Antibody recognition of a charged surface on Cadherin-10

The antibody in this study covers a largely polar surface on a cadherin domain of human Cadherin-10. Strands supply an arginine, a histidine, a tyrosine and small hydrogen-bonding side chains. A short helical segment and neighbouring loops add more charged groups and an exposed leucine. All structures and binding effects described here are inferred by computation, not observed in experiments.

Target sequence: SRSSYLFEVHEDIEVGTIIGTVMARDPDSISSPIRFSLDRHTDLDRIFNIHSGNGSLYTSKPLDRELSQWHNLTVIAAEINNPKETTRVAVFVRILDVNDNAP

Starting antibody Fv: VH: QITLKESGPTLVKPTQTLTLTCTFSGFSLSTDKVAISWIRQPPGKALEWLALIHYSGRTKNNPSLKSRLTVTKDTSKNQVVLTMTNMDPVDTATYYCARLDSLLYFDYWGQGTLVTVSS VL: DIQMTQSPSSLSTSVGDRVTITCRASQGIGDNLAWYQQKPGKAPKLLIYEVSTLQSGVASRFSGSGSGTDFTFTISSLQPEDVATYFCQQNHQLPDTFGQGTKLEIK

Predicted complex (target, then binder):
Amino acid sequence: SRSSYLFEVHEDIEVGTIIGTVMARDPDSISSPIRFSLDRHTDLDRIFNIHSGNGSLYTSKPLDRELSQWHNLTVIAAEINNPKETTRVAVFVRILDVNDNAP
Amino acid sequence: QITLKESGPTLVKPTQTLTLTCTFSGFSLSTDKVAISWIRQPPGKALEWLALIHYSGRTKNNPSLKSRLTVTKDTSKNQVVLTMTNMDPVDTATYYCARLDSLLYFDYWGQGTLVTVSS
Amino acid sequence: DIQMTQSPSSLSTSVGDRVTITCRASQGIGDNLAWYQQKPGKAPKLLIYEVSTLQSGVASRFSGSGSGTDFTFTISSLQPEDVATYFCQQNHQLPDTFGQGTKLEIK
Repeated sequence: SRSSYLFEVHEDIEVGTIIGTVMARDPDSISSPIRFSLDRHTDLDRIFNIHSGNGSLYTSKPLDRELSQWHNLTVIAAEINNPKETTRVAVFVRILDVNDNAP
Repeated sequence: QITLKESGPTLVKPTQTLTLTCTFSGFSLSTDKVAISWIRQPPGKALEWLALIHYSGRTKNNPSLKSRLTVTKDTSKNQVVLTMTNMDPVDTATYYCARLDSLLYFDYWGQGTLVTVSS
Repeated sequence: DIQMTQSPSSLSTSVGDRVTITCRASQGIGDNLAWYQQKPGKAPKLLIYEVSTLQSGVASRFSGSGSGTDFTFTISSLQPEDVATYFCQQNHQLPDTFGQGTKLEIK
């Protein structure tokens, strides 16, 4: 896993589209169950959400590049058996113009 | 010990402006990087979220109340102030302030203050 | 706005009984759901957040489950101090919205 991620997404994606996946542990290791959540103070407009079981980040509202070209989010990964044991992961989302090509 | 307490008038006439102050202790908005929301509960009815103010100073208001709501903070006094214009009898409710945790759930609430709007 | 519909609106049962309250969202809200307890004349108290996580200091007889649009709150063995009104709440989209509540009484 990384301490930060960068995802790029076109402004016109359909609400609910997965834009990237955050990993809290090495996928090759024997894993403890992880619950993912989004620190909502980094997304007060509730534009994004994260799937608790697999760390997939998705949109909950249409994106508007005119309001913000970048979103700086924090994802919280917590051990299900010990919820106080948490890791915080920075996620940067860049909003691309409809005419821009994503890599 | 975390506490919040609402203060302000308990009787307001229709069309007047309501100003409520939330005074809190046991935490700091800036140090603990939290937010405060205002929520109301008409007698016998469901809770209604009104607004929040974030430690950064950003605010969000319930769109159903449009521009009637203004929320400000004074971090040196540990206070958050709600202003609600053009009060109407339907606005009669118990008004609460509550702290928002990192996932924006209301983990600590004030005791509430009943505001009655009548002529 | 996302509507939260609770059932039943009231419930009367005996000490020691299992209590189940349901909450339905008008659209998918993922795991963005909490349960609150409110005793007469008091502010709500957060019991469960993110569907199933108990708030610190909350008794283990309280539990939650569900996902998407359908959620369940359970008291495994009702105690006399559990007489209260219980509310669900979503924070998936602004504005936050609450269920109408379920009034729980002991027979």

Antibody residues are marked HC for the heavy chain or LC for the light chain, and unmarked residues belong to the target. Numbering is sequential along each chain and follows no antibody scheme. Each design is made from the running best and compared with it, beginning with the starting Fv.

The first swap is LC Leu94Ile, in CDR-L3, where the leucine rests against target Arg46. Predicted binding is essentially unchanged, and the leucine stays. Isoleucine meets the same arginine, which suggests that this contact tolerates a change in the branching of the hydrocarbon side chain.

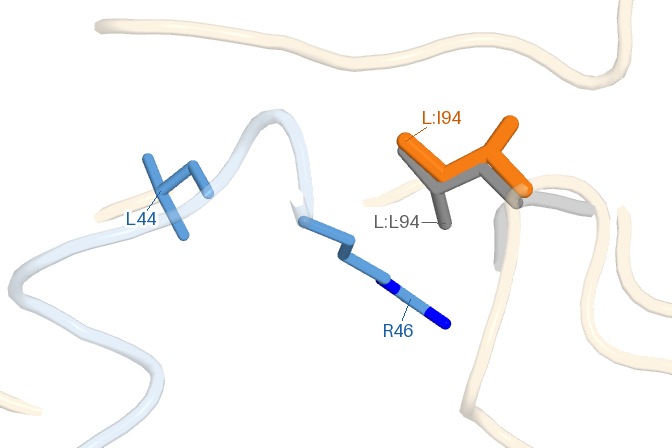
LC Leu94Ile is shown with the old side chain in gray, the new one in orange and target Leu44 and Arg46 in blue. In every panel, a dashed line is a polar contact in that particular model; the text goes by what most predictions agree on, which may be fewer bonds.

LC Glu50Tyr replaces a CDR-L2 glutamate that holds Arg35 through a salt bridge and a backbone hydrogen bond. Predicted affinity is about the same, and the swap is not kept. The tyrosine lies against Ser37 and Ser52, while Arg35 gains a hydrogen bond from LC Thr53 and loses its salt bridge with LC Asp31. The new contacts may roughly repay the lost charge pairing.

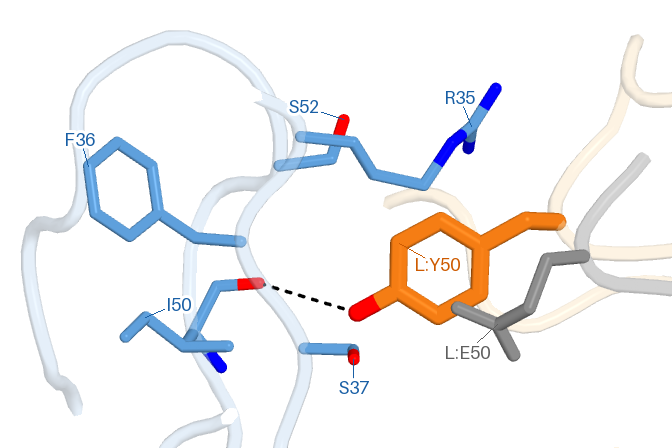
LC Glu50Tyr appears beside target Arg35, Ser37 and Ser52.

The next design combines HC His54Met, HC Lys60His and LC Asp31Asn. In CDR-H2, the original histidine hydrogen-bonds to His41, the lysine pairs with Asp45, and both touch Leu44. The CDR-L1 aspartate pairs with Arg35 and hydrogen-bonds to Ser52. Predicted binding is far weaker, and the design is dropped. No reliable bound arrangement emerges. Removing polar partners on both chains is a plausible cause, though the share of each swap is unknown.

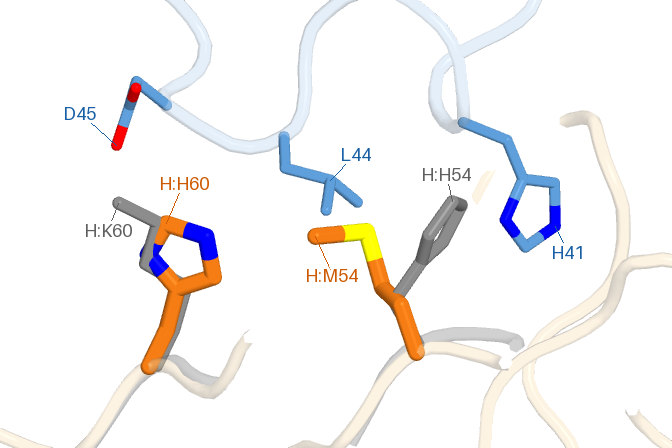
HC His54Met and HC Lys60His are laid onto the earlier pose near target His41, Leu44 and Asp45.

HC Lys33Gly removes a CDR-H1 side chain that only grazes His41. The swap is expected to hurt, so the lysine remains. The glycine makes a backbone hydrogen bond to His41, and the contacts therefore do not explain the loss. One possibility is that glycine loosens the loop, making it more costly to order on binding.

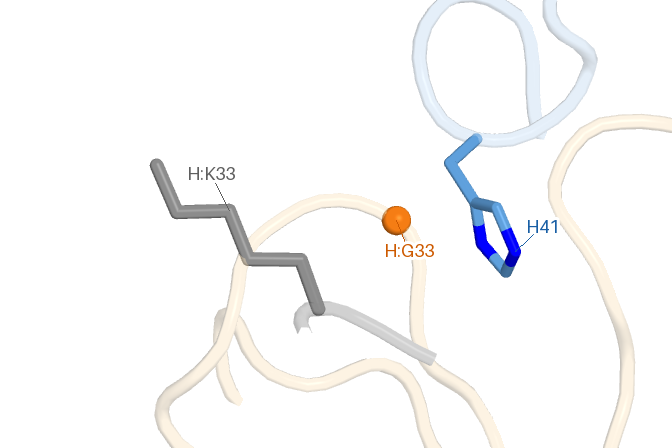
HC Lys33Gly is shown next to target His41.

HC Ala35Gln, HC Arg58Lys and LC Gln93Arg come together. The CDR-H1 alanine lightly touches His41, the CDR-H2 arginine lies on Leu44 and pairs with Asp45, and the CDR-L3 glutamine skims Arg46 and Ser60. Predicted affinity is much lower, and the starting Fv remains the running best. The complex is too uncertain to assign contacts. An added positive charge near Arg46 could be unfavorable, but either HC swap could also be responsible.

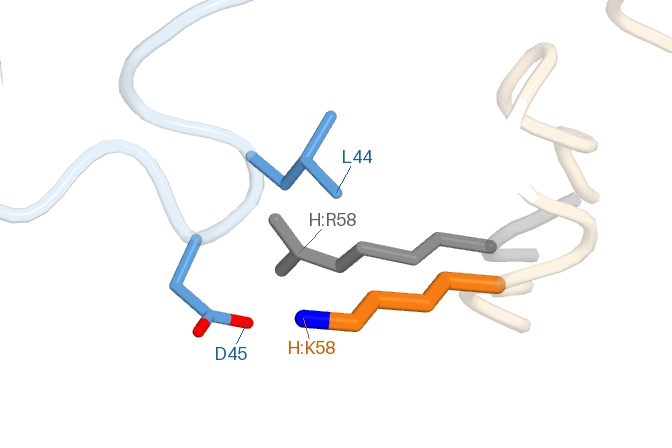
HC Arg58Lys is drawn with target Leu44 and Asp45.

Another design joins HC Ala35Met, HC Ser102Tyr and LC Leu54Lys. The alanine has only its glancing contact with His41, the CDR-H3 serine shares a backbone-to-backbone hydrogen bond with Arg40, and the CDR-L2 leucine has no lasting target contact. Predicted binding is stronger, and all three swaps enter the running best.

The tyrosine preserves the backbone bond and adds packing against Asp39 and Ile76. The methionine brushes His41 and Leu44, and the lysine finds no steady partner. Elsewhere, HC Tyr55 settles against His41, and LC Glu50 adds packing with Arg35 and a hydrogen bond to Ser37. Hydrogen bonds from HC Asp101 to His41 and from LC Asn32 to Arg40 disappear. The larger surface of the new ring is a plausible contributor, but its effect is not isolated.

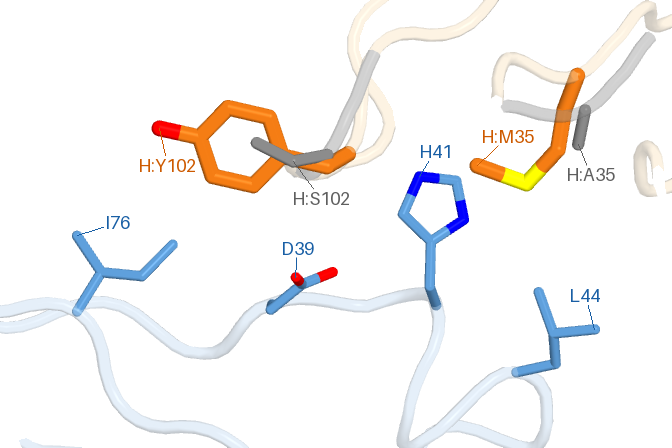
HC Ser102Tyr and HC Ala35Met appear with target Asp39, His41, Leu44 and Ile76.

LC His92Leu changes a CDR-L3 histidine that hydrogen-bonds to Asn49 and lies against Asn49, Tyr58 and Ser60. Predicted affinity is higher, and the swap is carried forward. Leucine keeps the packing with Asn49 and Ser60 but adds no new partner, so contacts alone do not account for the gain. A nonpolar side chain may be easier to bury here than histidine, whose hydrogen bond must offset the cost of shedding water.

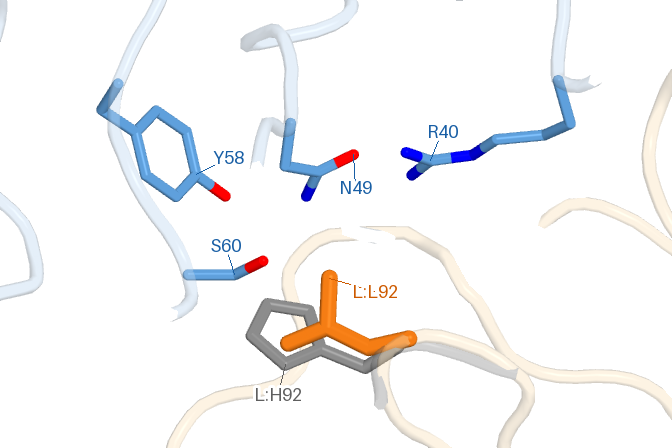
LC His92Leu is shown among target Arg40, Asn49, Tyr58 and Ser60.

The following design carries HC Asp32Ser, HC Ser56Asp and LC Asp31Tyr. The HC positions, in CDR-H1 and CDR-H2, have no steady target partners, whereas LC Asp31 engages Arg35 and Ser52. The combination is expected to hurt greatly and is set aside. The new HC residues also lack partners, and the tyrosine touches Ser52 without replacing the salt bridge. HC Met35 gains packing against Leu44, but HC His54 loses a hydrogen bond to His41, HC Arg58 its salt bridge to Asp45, and HC Tyr102 its contact with Asp39. The scattered polar losses probably outweigh the added packing.

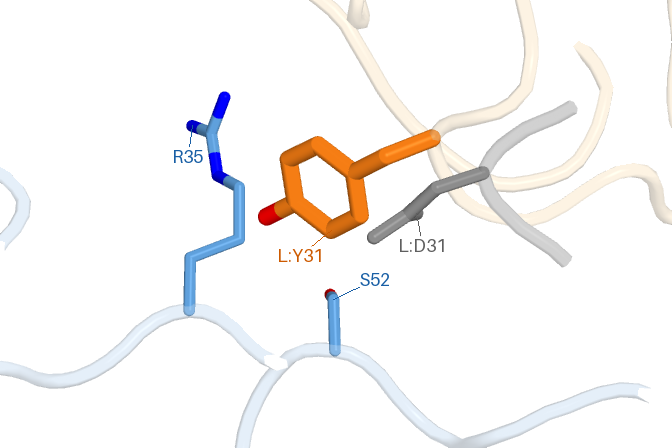
LC Asp31Tyr is drawn beside target Arg35 and Ser52.

LC Gly30Val adds a branched side chain at a CDR-L1 position that has only faint contact with Tyr58. Predicted binding is much weaker, and the running best is unchanged. The antibody cannot be placed with confidence. With its present neighbours, the loop may have trouble accommodating the bulk or the narrower backbone preferences of valine.

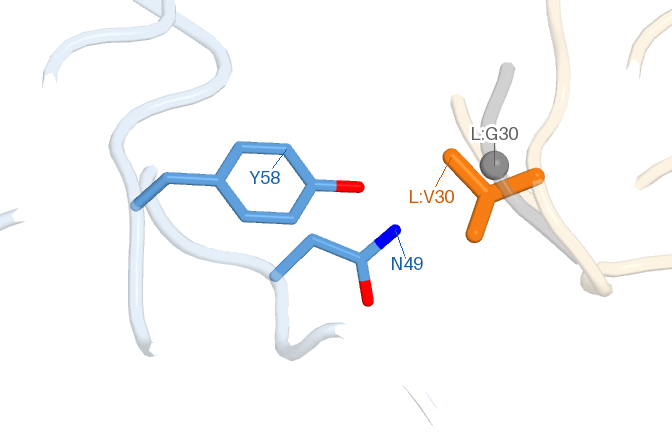
LC Gly30Val appears near target Asn49 and Tyr58.

LC Asp31Tyr is next made alone, again removing the partner of Arg35 and Ser52. Predicted affinity is far lower, and the design is not retained. There is no dependable pose to inspect, but this swap is evidently enough to cause a large predicted loss in this background. The likely cost is giving up a salt bridge without finding a compensating seat for the ring.

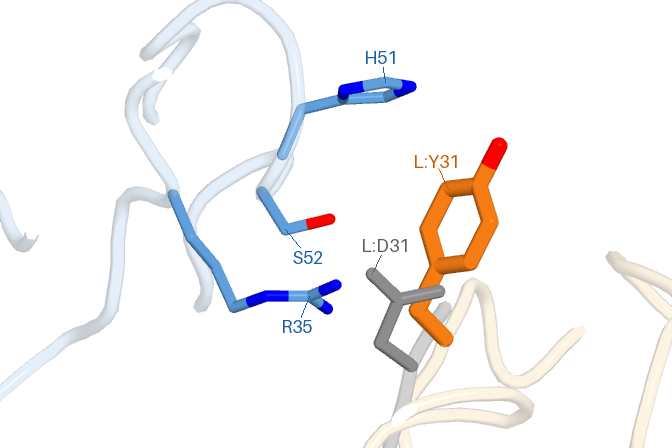
LC Asp31Tyr is shown with target Arg35, His51 and Ser52.

LC Gly30Val and LC Asp31Tyr are then combined with LC Tyr49Gln. The glycine sits at the edge of Tyr58, the aspartate engages Arg35 and Ser52, and LC Tyr49 is a framework residue with no steady target contact. Together the swaps are expected to help, and this design becomes the running best.

The antibody shifts on the target. LC Val30 now rests on Tyr58 and LC Tyr31 on His51 and Tyr58, while LC Gln49 has no lasting partner. HC Tyr102 gains packing with Arg35, HC Leu103 with Ser52, and HC His54 with His41. In exchange, His41 loses hydrogen bonds from HC Lys33 and HC His54, along with its contact with HC Tyr55. Two swaps that are each unfavorable alone thus belong to a favorable set, perhaps because the shifted pose gives both an aromatic surface to cover. Whether the framework swap is needed for this remains unresolved.

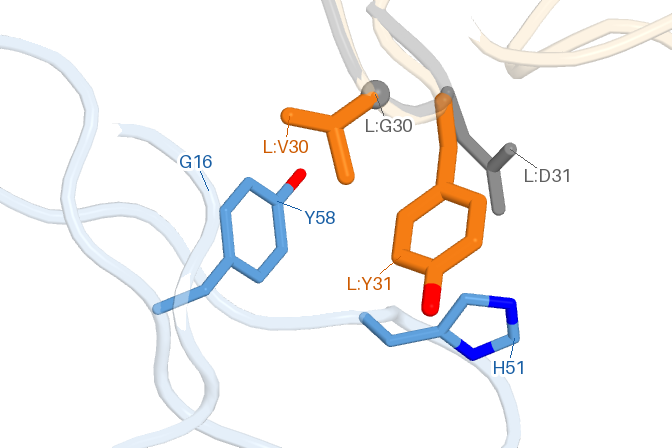
LC Asp31Tyr and LC Gly30Val appear near target Gly16, His51 and Tyr58, with the old binder laid onto the new pose.

HC Tyr102Asp replaces the CDR-H3 ring that now lies against Arg35 and Ser37. Predicted binding holds about level, and the tyrosine stays. The aspartate forms a salt bridge with Arg35 and still touches Ser37. HC Leu103 gains contact with both, and LC Gln49 hydrogen-bonds to Arg35. Charge pairing and these adjustments appear to stand in for the aromatic packing.

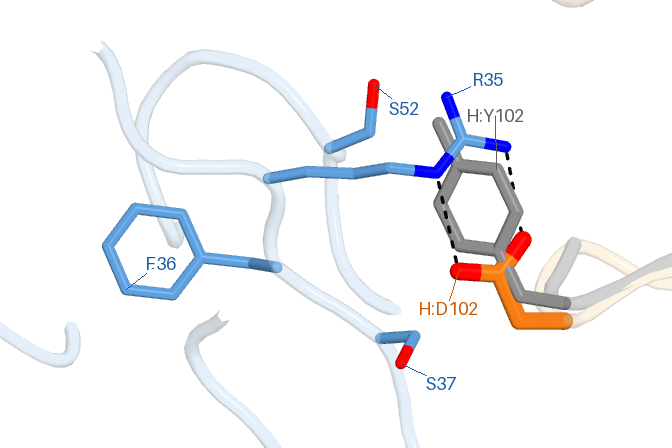
HC Tyr102Asp is drawn with target Arg35, Phe36, Ser37 and Ser52.

HC Leu103Asp, HC Leu104Glu and LC Asp96Gln alter CDR-H3 and CDR-L3. The first leucine touches Ser52, the second lies against Arg40 and Arg46, and the aspartate pairs with Arg46. Predicted affinity is much lower, and the swaps are discarded. HC Asp103 forms a salt bridge with Arg35, and HC Glu104 packs and pairs with Arg40 and Arg46, while LC Gln96 loses steady contact. The new salt bridges may fail to repay the cost of burying acids in place of leucines, and the lost LC charge pair may matter as well.

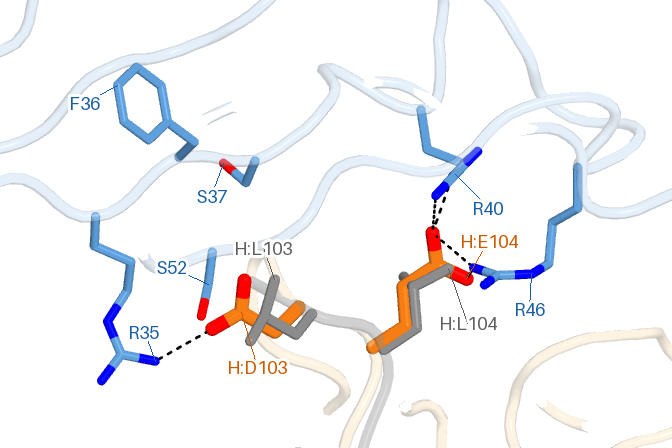
HC Leu104Glu and HC Leu103Asp are shown among target Arg35, Arg40, Arg46 and Ser52.

HC Tyr102Asp returns alongside LC Val30Ser and LC Gln93Arg. The tyrosine covers Arg35 and Ser37, the valine meets Tyr58, and the glutamine now hydrogen-bonds to the backbone of Ser60 and touches Lys61. Predicted binding is far weaker, and the running best stands. No trustworthy pose is found. Since HC Tyr102Asp alone is about neutral, suspicion falls on the LC swaps or their interplay with it. Serine offers Tyr58 less nonpolar surface, and arginine may be repelled by Lys61.

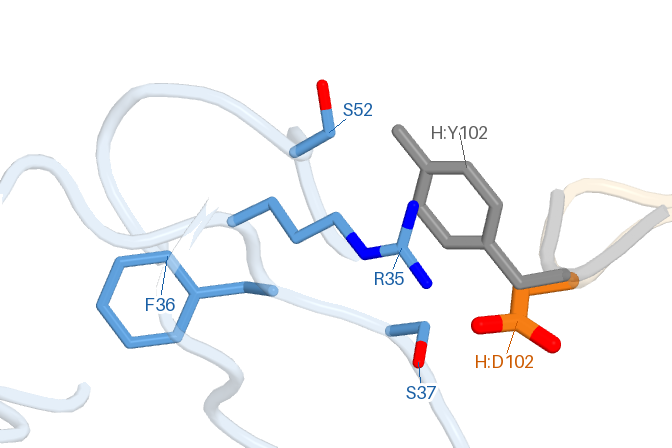
HC Tyr102Asp is laid onto the earlier pose beside target Arg35, Phe36, Ser37 and Ser52.

LC Asn91Pro changes a CDR-L3 residue whose backbone hydrogen-bonds to Arg46. It is expected to hurt severely, and the asparagine is kept. The bound geometry is uncertain, but proline restricts the backbone and lacks an amide hydrogen, so it could disrupt the loop shape that supports this bond.

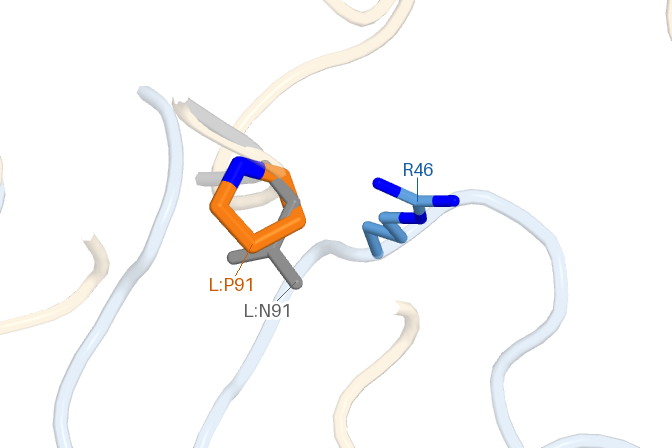
LC Asn91Pro is overlaid on the earlier pose next to target Arg46.

LC Leu92Arg replaces the CDR-L3 leucine that rests on Ser60. Predicted affinity is far lower, and the leucine remains. The prediction settles on no convincing complex. A long cationic side chain is probably costly to bury here, in keeping with the earlier preference for leucine over histidine.

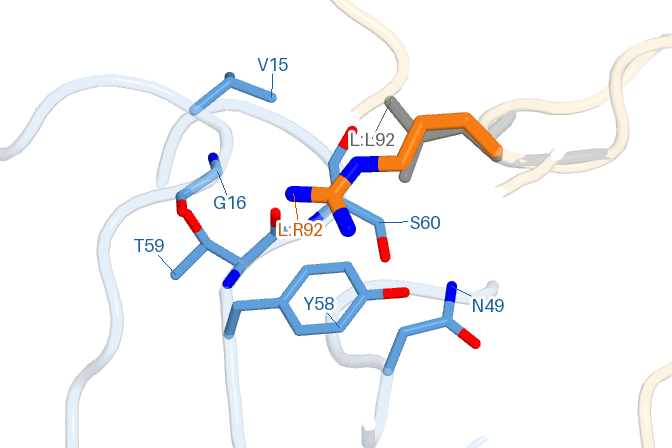
LC Leu92Arg is laid onto the earlier pose near target Val15, Asn49, Tyr58 and Ser60.

The best design overall carries HC Ala35Met and HC Ser102Tyr, together with LC Gly30Val, LC Asp31Tyr, LC Tyr49Gln, LC Leu54Lys and LC His92Leu. Its predicted binding is far stronger than that of the starting Fv, and its interface is modelled with confidence.

Final antibody Fv: VH: QITLKESGPTLVKPTQTLTLTCTFSGFSLSTDKVMISWIRQPPGKALEWLALIHYSGRTKNNPSLKSRLTVTKDTSKNQVVLTMTNMDPVDTATYYCARLDYLLYFDYWGQGTLVTVSS VL: DIQMTQSPSSLSTSVGDRVTITCRASQGIVYNLAWYQQKPGKAPKLLIQEVSTKQSGVASRFSGSGSGTDFTFTISSLQPEDVATYFCQQNLQLPDTFGQGTKLEIK

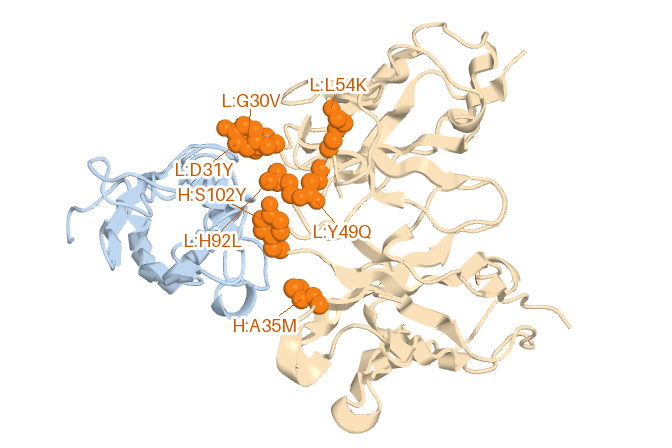
The whole final complex shows the target in pale blue and the binder in pale orange, with side chains that differ from the start as orange spheres.

On this target, the predictions favor a few well-placed polar partners surrounded by nonpolar and aromatic packing. Arg46 is held by the acid of LC Asp96, the backbone of LC Asn91 and the hydrocarbon of HC Leu104 and LC Leu94, where isoleucine serves about equally. HC Leu104 and HC Met35 cover Arg40. HC His54, HC Arg58 and HC Lys60 gather around Leu44, with the histidine bonding to the backbone of His41 and the lysine pairing with Asp45. Near Arg35, HC position 102 accepts either tyrosine or aspartate. Near Ser60 and Lys61, the favored design has nonpolar LC Leu92 and neutral LC Gln93. LC Val30 and LC Tyr31 cover the His51 and Tyr58 patch, but among these designs they are favored only together and in the company of LC Gln49.

The predictions disfavor either of those CDR-L1 swaps alone, glycine at HC position 33, proline at LC position 91 and arginine at LC position 92. With less certainty about the individual swaps, they also argue against disturbing the CDR-H2 contacts, placing arginine at LC position 93, or trading the CDR-H3 leucines for acids while removing LC Asp96, even though the surface opposite is rich in arginine.